# Tuning a nanobody against a bacterial YqcC-like protein

The target was a bacterial YqcC-like domain-containing protein.

Target sequence: MADQHLAIAHTLRAITAEMQRQKMWQDKPPTAEQLGSKLPFCVDTLTFVQWLQWIMFPRLFVIIETASTLPNNSNMANMAEQALKSETADTEKLLALVVQLDKDINGH

Starting nanobody, numbered sequentially rather than by an antibody scheme: QVQLVETGGGLVQTGGSLRLSCKASGRTGSTYIVGWFRQAPGKERDFVAKIYWLVDHTTYADSVKGRFTISRDNASNMVYLLMNNLKPEDTAVYYCAAATFPSLSSPRPESWDYWGQGTQVTVSS

The two are predicted to dock like this:
């Protein structure tokens, strides 16, 4: 539990640093309407990197802080691979970090 | 950079109430948590309360649970601390603070990235 949470925190910091390097990290949140999407990954209102920053990160922080049960079948990497293909930036490192985050959450 | 400005401090009698406000400006989307610390004369800065900008989760120091309420208004980038049933022990400079990442194990001041200048709260006997 503690080692898994530390691994997740480390990977989240690495994702943040890479998103900042690629100028994908936003300074202001999306609208409440965008954040309230009912579709998986908020695919109708957010890019994948927005979903990571504004939806997934806060959820993981609360799970870790409250010692709640982590999901055991996280597979964000498949969505990341599809969503990042349309980017003109070099997204190879970001994708690798999302794969690592899946592994950290799943206990691998 | 994130700038934090506290208002609402003052003198109040024991049993009274006060509401502190904190205006966040600048690159506020770079911080996930915001909260309050306080420092009494001759003491270290102590955690009071924190809230996430994006989820409904709050944390309080044991000494203030049931008396203090932290809240936020994301549209105005405001954070509030409603302090009820104030005691002389609550006398301190209150600081608004924000952090990119929450501390996983400790509400230590060292893990918070941005700080306001502080506002004095004095609770008279």
């Amino acid at each position: 539990m503690a080692d898994q949470h530390l691994a997740i925190a480390h990977t989240l910091r690495a994702i943040t640093a890479e998103m900042q390097r690629q100028k994908m990290w936003q300074d202001k949140p999306p609208t409440a309407e965008q954040l309230g999407s009912k579709l998986p990954f908020c695919v109708d209102t957010l890019t994948f990197v927005q979903w990571l920053q504004w939806i997934m990160f806060p959820r993981l922080f609360v799970i870790i802080e409250t010692a709640s049960t982590l999901p055991n079948n996280s597979n964000m990497a498949n969505m990341a691979e599809q969503a990042l293909k349309s980017e003109t930036a070099d997204t190879e490192k970001l994708l690798a970090l999302v794969v690592q985050l899946d592994k950290d959450i799943n206990g691998h | 950079q994130v700038q934090l400005v506290e208002t609402g401090g003052g003198l109040v009698q024991t049993g009274g109430s006060l509401r502190l406000s904190c205006k966040a400006s600048g690159r506020t989307g770079s911080t996930y948590i915001v909260g309050w610390f306080r420092q009494a004369p001759g003491k270290e800065r102590d955690f009071v309360a924190k809230i996430y900008w994006l989820v409904d989760h709050t944390t309080y120091a044991d000494s203030v649970k049931g008396r203090f309420t932290i809240s936020r208004d994301n549209a105005s980038n405001m954070v509030y601390l409603l302090m009820n049933n104030l005691k002389p022990e609550d006398t301190a400079v209150y600081y608004c603070a924000a952090a990119t990442f929450p501390s996983l194990s400790s509400p230590r001041p060292e893990s918070w990235d941005y700080w306001g200048q502080g506002t004095q709260v004095t609770v008279s006997s």

All structures and effects on binding described here were computed predictions, not measurements.

## 1. V55A, F101Y and L104R

The first mutant combined V55A, F101Y and L104R, and was a far poorer predicted binder than the starting design. Originally, the nanobody's V55 in CDR2 rested against target V62. In CDR3, F101 lay against target L12, R13, T16 and F61, while L104 met target I64. The mutant could not be placed reliably on the target. Shrinking one hydrophobic side chain and making two others more polar may have weakened these contacts, but no single mutation could be blamed.

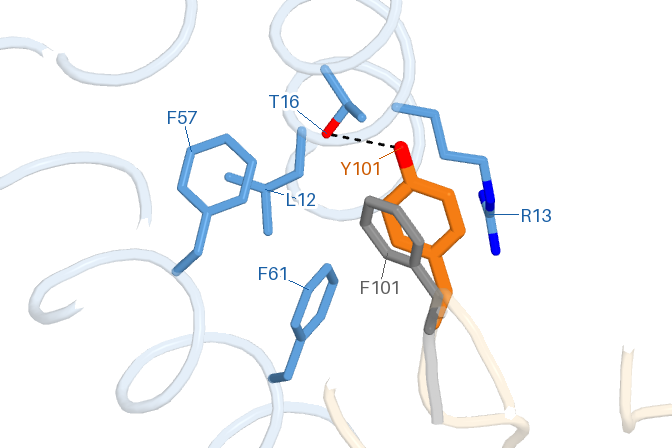
F101Y beside target L12, R13, T16 and F61, with the old side chain in gray, the new one in orange and target residues in blue. Each close-up shows one of several predicted models, with close polar atoms joined by dashes; the discussion ignores those that don't recur across predictions.

## 2. P102F

On its own, P102F sharply reduced predicted binding relative to the start. This CDR3 proline had leaned on target F61, and its replacement left no dependable model of the complex. Phenylalanine is also hydrophobic, but it may have been too bulky, or the loop may have needed proline's constrained backbone.

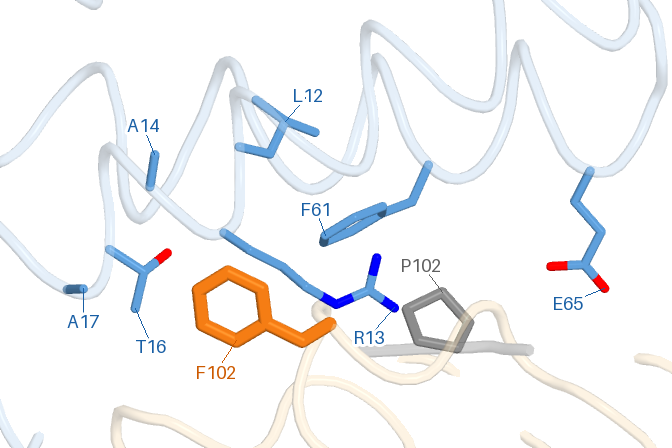
P102F, laid onto the earlier design's pose, near target R13, T16, A17 and F61.

## 3. Y52L, L54Y and F101L

Together, Y52L, L54Y and F101L were predicted to diminish binding greatly. In the starting CDR2, Y52 contacted target F61 and V62 and hydrogen-bonded to E65, while L54 touched target W54 and P58. The mutant's contacts were uncertain. Leucines at 52 and 101 removed two aromatic rings from around target F61, along with the hydroxyl available to E65, which plausibly contributed.

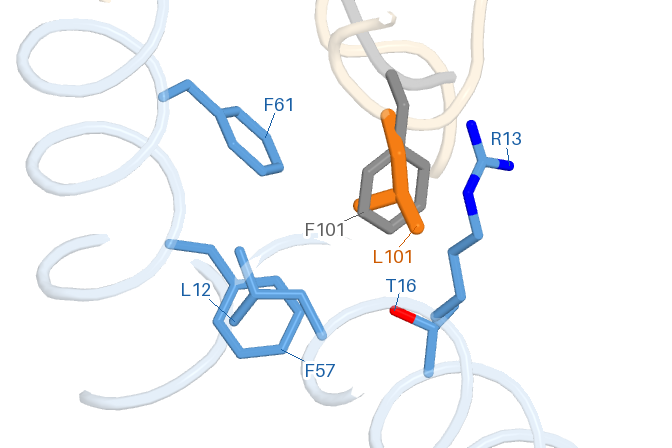
F101L with target L12, R13, T16, F57 and F61.

## 4. H57Y, T58P and P102V

With H57Y, T58P and P102V, predicted affinity was much lower than at the start. Nanobody H57 had touched target V62, and P102 had touched target F61, whereas T58 had no consistent partner. No convincing bound arrangement emerged. Adding a proline to CDR2 while taking one from CDR3 could have reshaped both loops, even though position 58 made no steady contact itself.

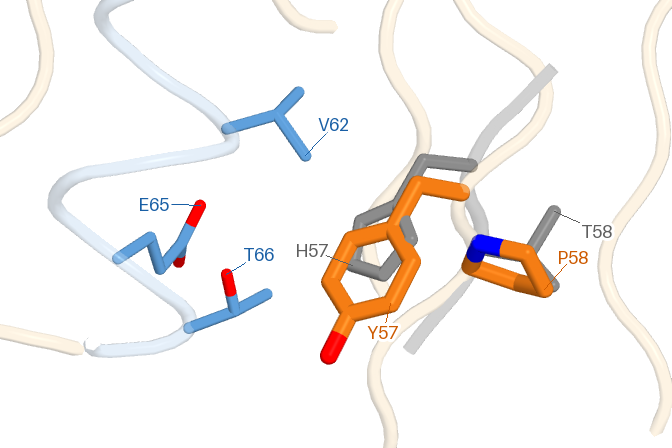
H57Y and T58P near target V62, E65 and T66.

## 5. T28N, L54F and F101W

The mutant carrying T28N, L54F and F101W was a better predicted binder and became the best design so far. In CDR1, N28 settled against target D27, which threonine had only grazed. Nanobody F54 kept the contact with target W54 and reached P29 and L35. W101 retained the old phenylalanine's partners, adding a contact with target F57 and a hydrogen bond to T16.

Elsewhere, nanobody G29 and S30 gained hydrogen bonds to target Q53 and W25 respectively, while nanobody R27 lost its packing and salt bridge with target D27. The larger aromatic side chains may have covered the surface more fully, though this mutant could not separate the three mutations' effects.

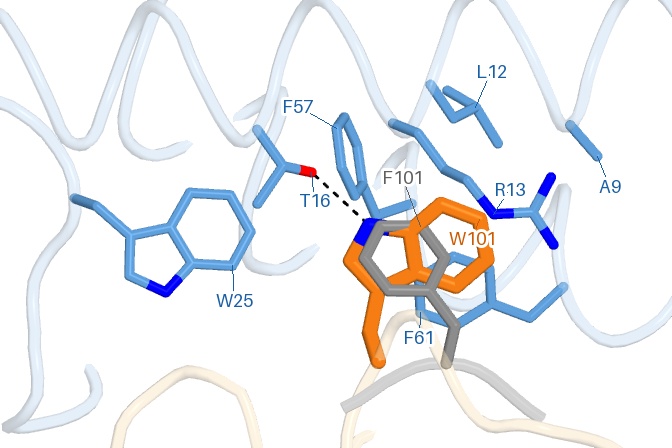
F101W among target A9, L12, R13, T16, F57 and F61.

## 6. S30L

Adding S30L to that design improved predicted binding, and the mutation was carried forward with T28N, L54F and F101W. The CDR1 serine had hydrogen-bonded to target W25, and leucine lay against that residue instead. Next door, the backbone of nanobody G29 switched its hydrogen bond from target Q53 to W25. The loop thus seemed to gain a nonpolar contact suited to tryptophan while keeping a polar link to it.

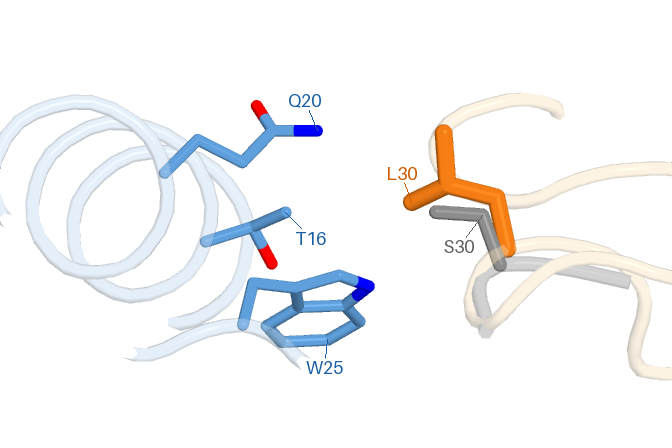
S30L alongside target T16, Q20 and W25.

## 7. F54R

F54R left predicted affinity far lower than that of the best design so far, which now included L30. Arginine still reached target P29, L35 and P58, but lost phenylalanine's contact with target W54. Hydrogen bonds from nanobody G29 to target W25 and D27, and from W101 to target T16, also disappeared. A flexible, charged side chain was probably a poor match for this hydrophobic patch.

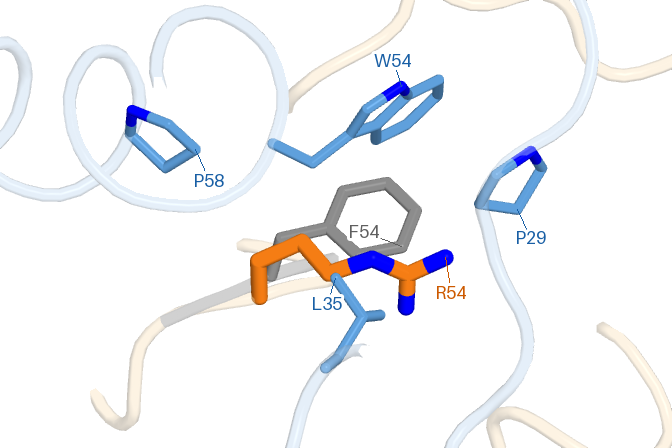
F54R with target P29, L35, W54 and P58.

## 8. Y52S

The single mutation Y52S produced a much poorer predicted binder. Tyrosine had done two jobs, lying against target F61, V62 and E65 and hydrogen-bonding to E65. The serine mutant had no trustworthy placement. Although serine also carries a hydroxyl, it was probably too short to span the same gap, and it offered no ring to cover the helix.

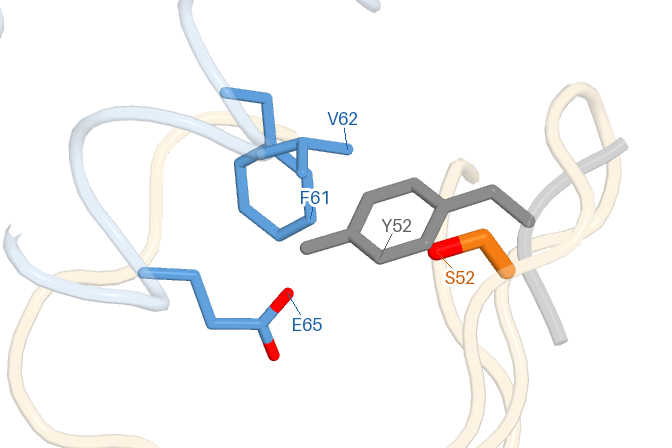
Y52S next to target F61, V62 and E65.

## 9. P102A

Predicted binding fell steeply with P102A. In the best design so far, the proline sat against target R13 and formed a backbone hydrogen bond with it. Alanine made no lasting contact with the target. Since both a smaller and a larger replacement had fared badly, proline's control of the loop's shape seemed a likelier explanation than size alone.

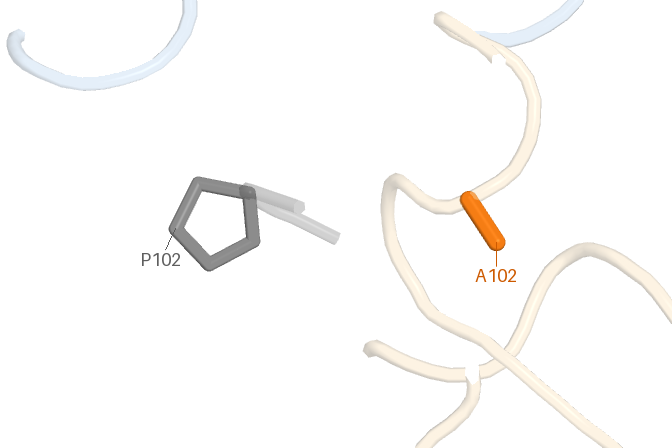
P102A, with the old binder laid onto the new pose.

## 10. H57N

H57N was predicted to diminish binding substantially. Like histidine, asparagine at this CDR2 position touched target V62, and nanobody G29 even gained a backbone-to-backbone hydrogen bond with target D27. The contacts did not explain the loss.

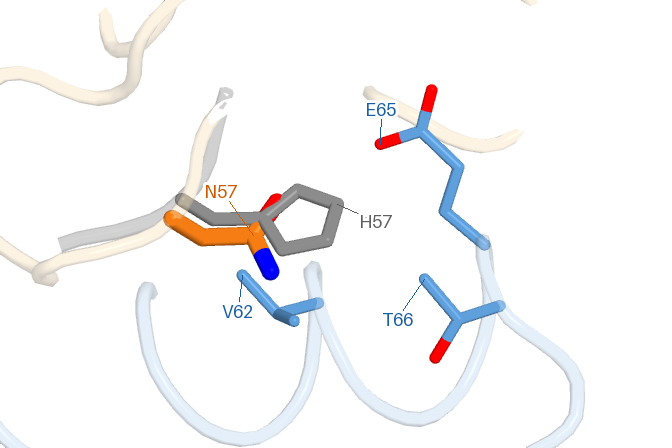
H57N beside target V62, E65 and T66.

## 11. K50Y, Y52N and F54L

Three CDR2 mutations, K50Y, Y52N and F54L, together gave far lower predicted affinity. Nanobody K50 had formed a salt bridge with target E65, Y52 had hydrogen-bonded to the same glutamate, and F54 had covered target P29, L35, W54 and P58. The new complex was too uncertain to interpret. Losing a complementary charge and the rings at 52 and 54 may have undermined two patches at once.

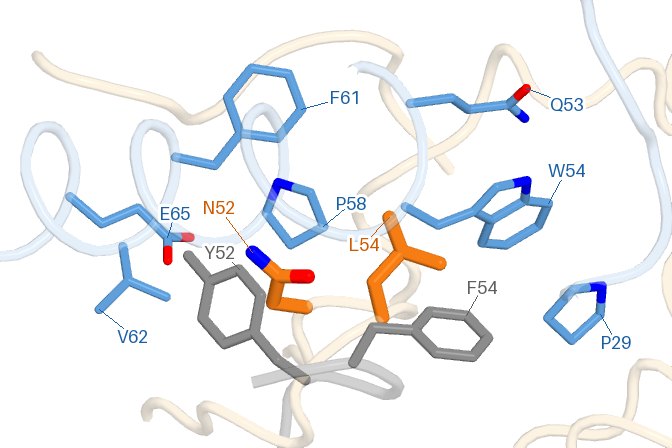
F54L and Y52N with target P29, W54, P58, F61, V62 and E65.

## 12. Y52F, H57S and L104Y

Combining Y52F, H57S and L104Y strongly reduced predicted binding. F52 kept tyrosine's neighbors but, lacking a hydroxyl, lost the hydrogen bond to target E65. S57 still touched target V62. Y104 contacted and hydrogen-bonded to target E65, where leucine had only brushed R13 and I64. A new bond to the glutamate was evidently not enough to rescue the combination, though the source of the damage remained unclear.

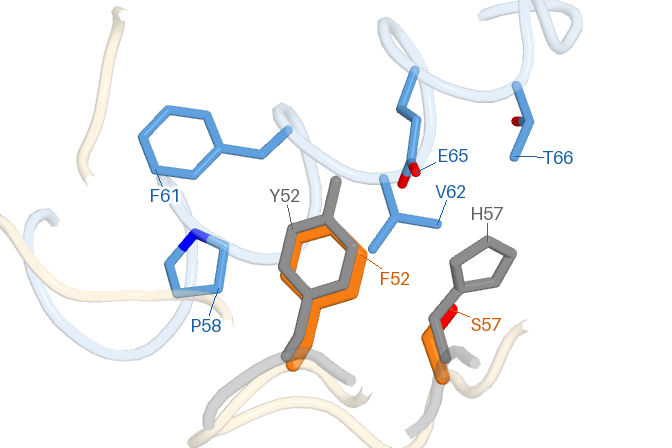
Y52F and H57S near target P58, F61, V62, E65 and T66.

## 13. G29F, L30F and H57V

The G29F, L30F and H57V mutant was a far poorer predicted binder. Beforehand, the backbone of nanobody G29 had hydrogen-bonded to target W25 and D27, with L30 resting on target W25 and H57 on target V62. No reliable binding geometry was found afterward. Two bulky rings may have crowded CDR1 where glycine allowed a close approach, although H57V could also have contributed.

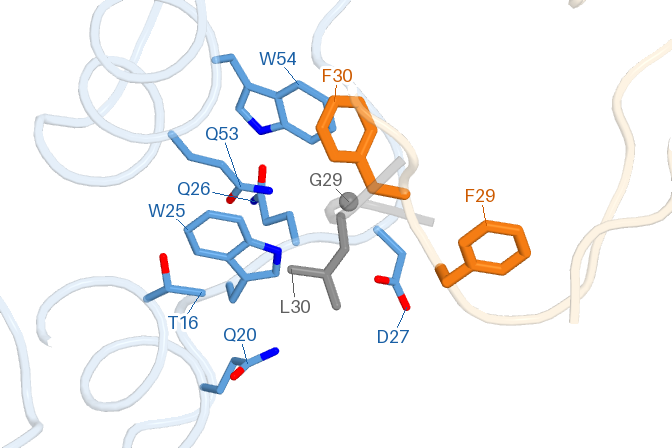
G29F and L30F, laid onto the earlier design's pose, near target Q20, W25, Q26, D27 and Q53.

## 14. W101F

Restoring the original phenylalanine with W101F made predicted affinity much lower. The smaller ring still met target L12, R13, T16 and F61, but could not hydrogen-bond to T16. Nanobody P102 shifted its packing from target R13 to F61, G29 lost its bond to target D27, and F54 lost touch with target L35. This reversal isolated tryptophan's value in this design, which probably came from its broader ring and its hydrogen-bonding NH.

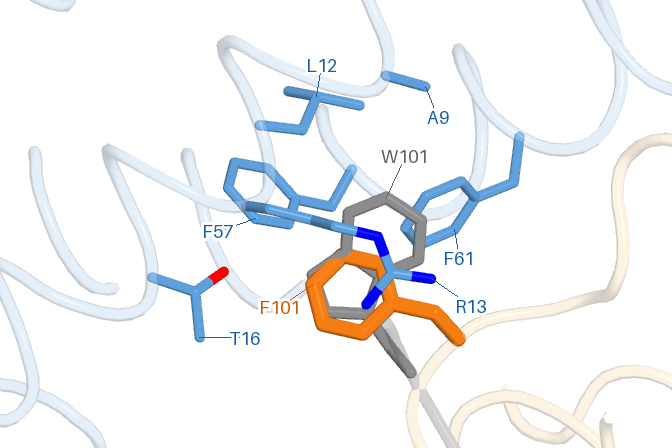
W101F among target A9, L12, R13, T16, F57 and F61.

## 15. R27M, G29L and P102F

As a set, R27M, G29L and P102F were predicted to diminish binding severely. Nanobody R27 had only skimmed target D27, but G29 had made backbone hydrogen bonds to target W25 and D27, and P102 to target R13. The mutant's position on the target was unresolved. Replacing both glycine and proline may have disturbed the loop shapes that supported those bonds.

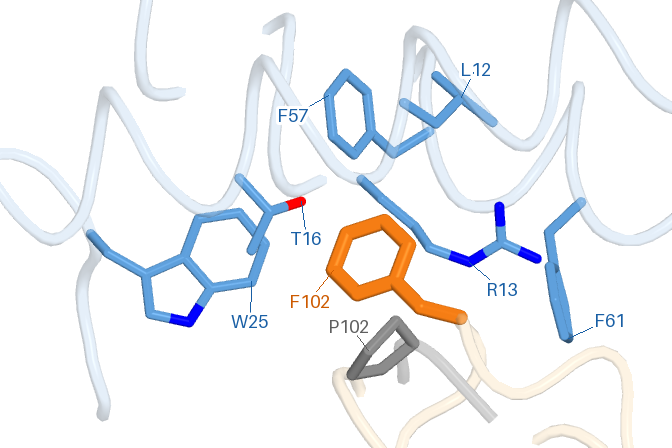
P102F with target L12, R13, T16, W25, F57 and F61.

## 16. L30V, F54V and W101Y

With L30V, F54V and W101Y, predicted binding was greatly reduced. V30 touched target D27 instead of W25. V54 kept target W54 and P58 but no longer reached P29 or L35, and Y101 contacted only target T16, without a hydrogen bond. Nanobody G29 also lost its bond to target W25, V55 left target V62, and P102 moved its packing from target R13 to F61. The three smaller side chains appeared to cover too little of the surface.

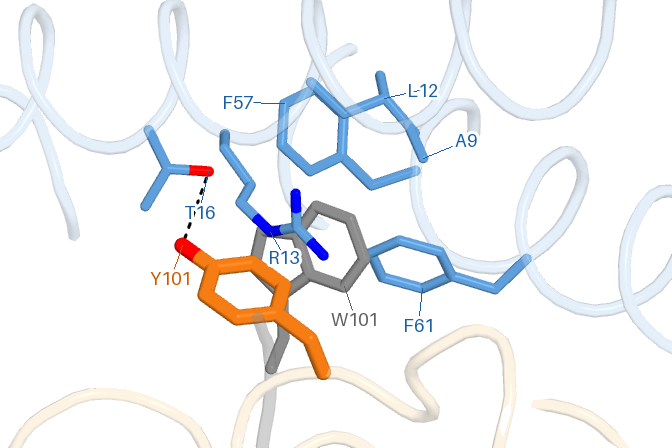
W101Y beside target A9, L12, R13, T16, F57 and F61.

## The best design and what this target wants

The best design overall was mutant 6, carrying T28N, S30L, L54F and F101W. It was a better predicted binder than the start, and its interface was modelled with moderate confidence.

Final sequence: QVQLVETGGGLVQTGGSLRLSCKASGRNGLTYIVGWFRQAPGKERDFVAKIYWFVDHTTYADSVKGRFTISRDNASNMVYLLMNNLKPEDTAVYYCAAATWPSLSSPRPESWDYWGQGTQVTVSS

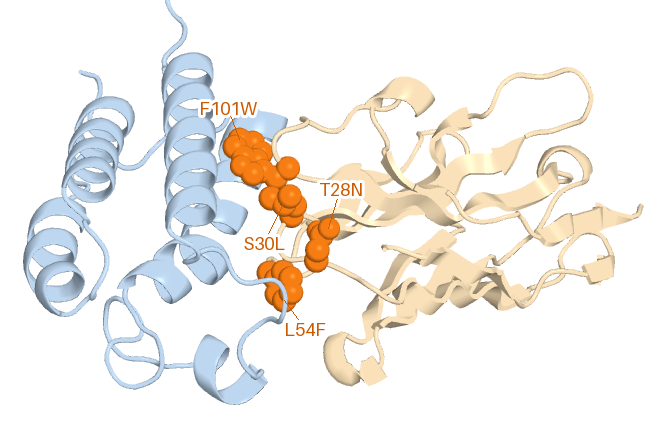
The whole final complex, with the target in pale blue, the nanobody in pale orange and the side chains that differ from the start as orange spheres.

The predictions favored three aromatic anchors on the nanobody. Tryptophan at 101 covered target L12, R13 and F61 while hydrogen-bonding to T16. Phenylalanine at 54 spanned the hydrophobic patch of target P29, L35, W54 and P58. Tyrosine at 52 lay across target F61 and V62 and bonded to E65, which also paired with the positive charge of nanobody K50.

Around these anchors, the predictions favored leucine at 30 against target W25, proline at 102 beside target R13 and, for unclear reasons, histidine at 57 against target V62. Glycine at 29 supplied backbone hydrogen bonds, although it, like K50, was only ever changed alongside other residues.

The predictions argued against shrinking the aromatic anchors, putting arginine into the hydrophobic patch or replacing the CDR3 proline.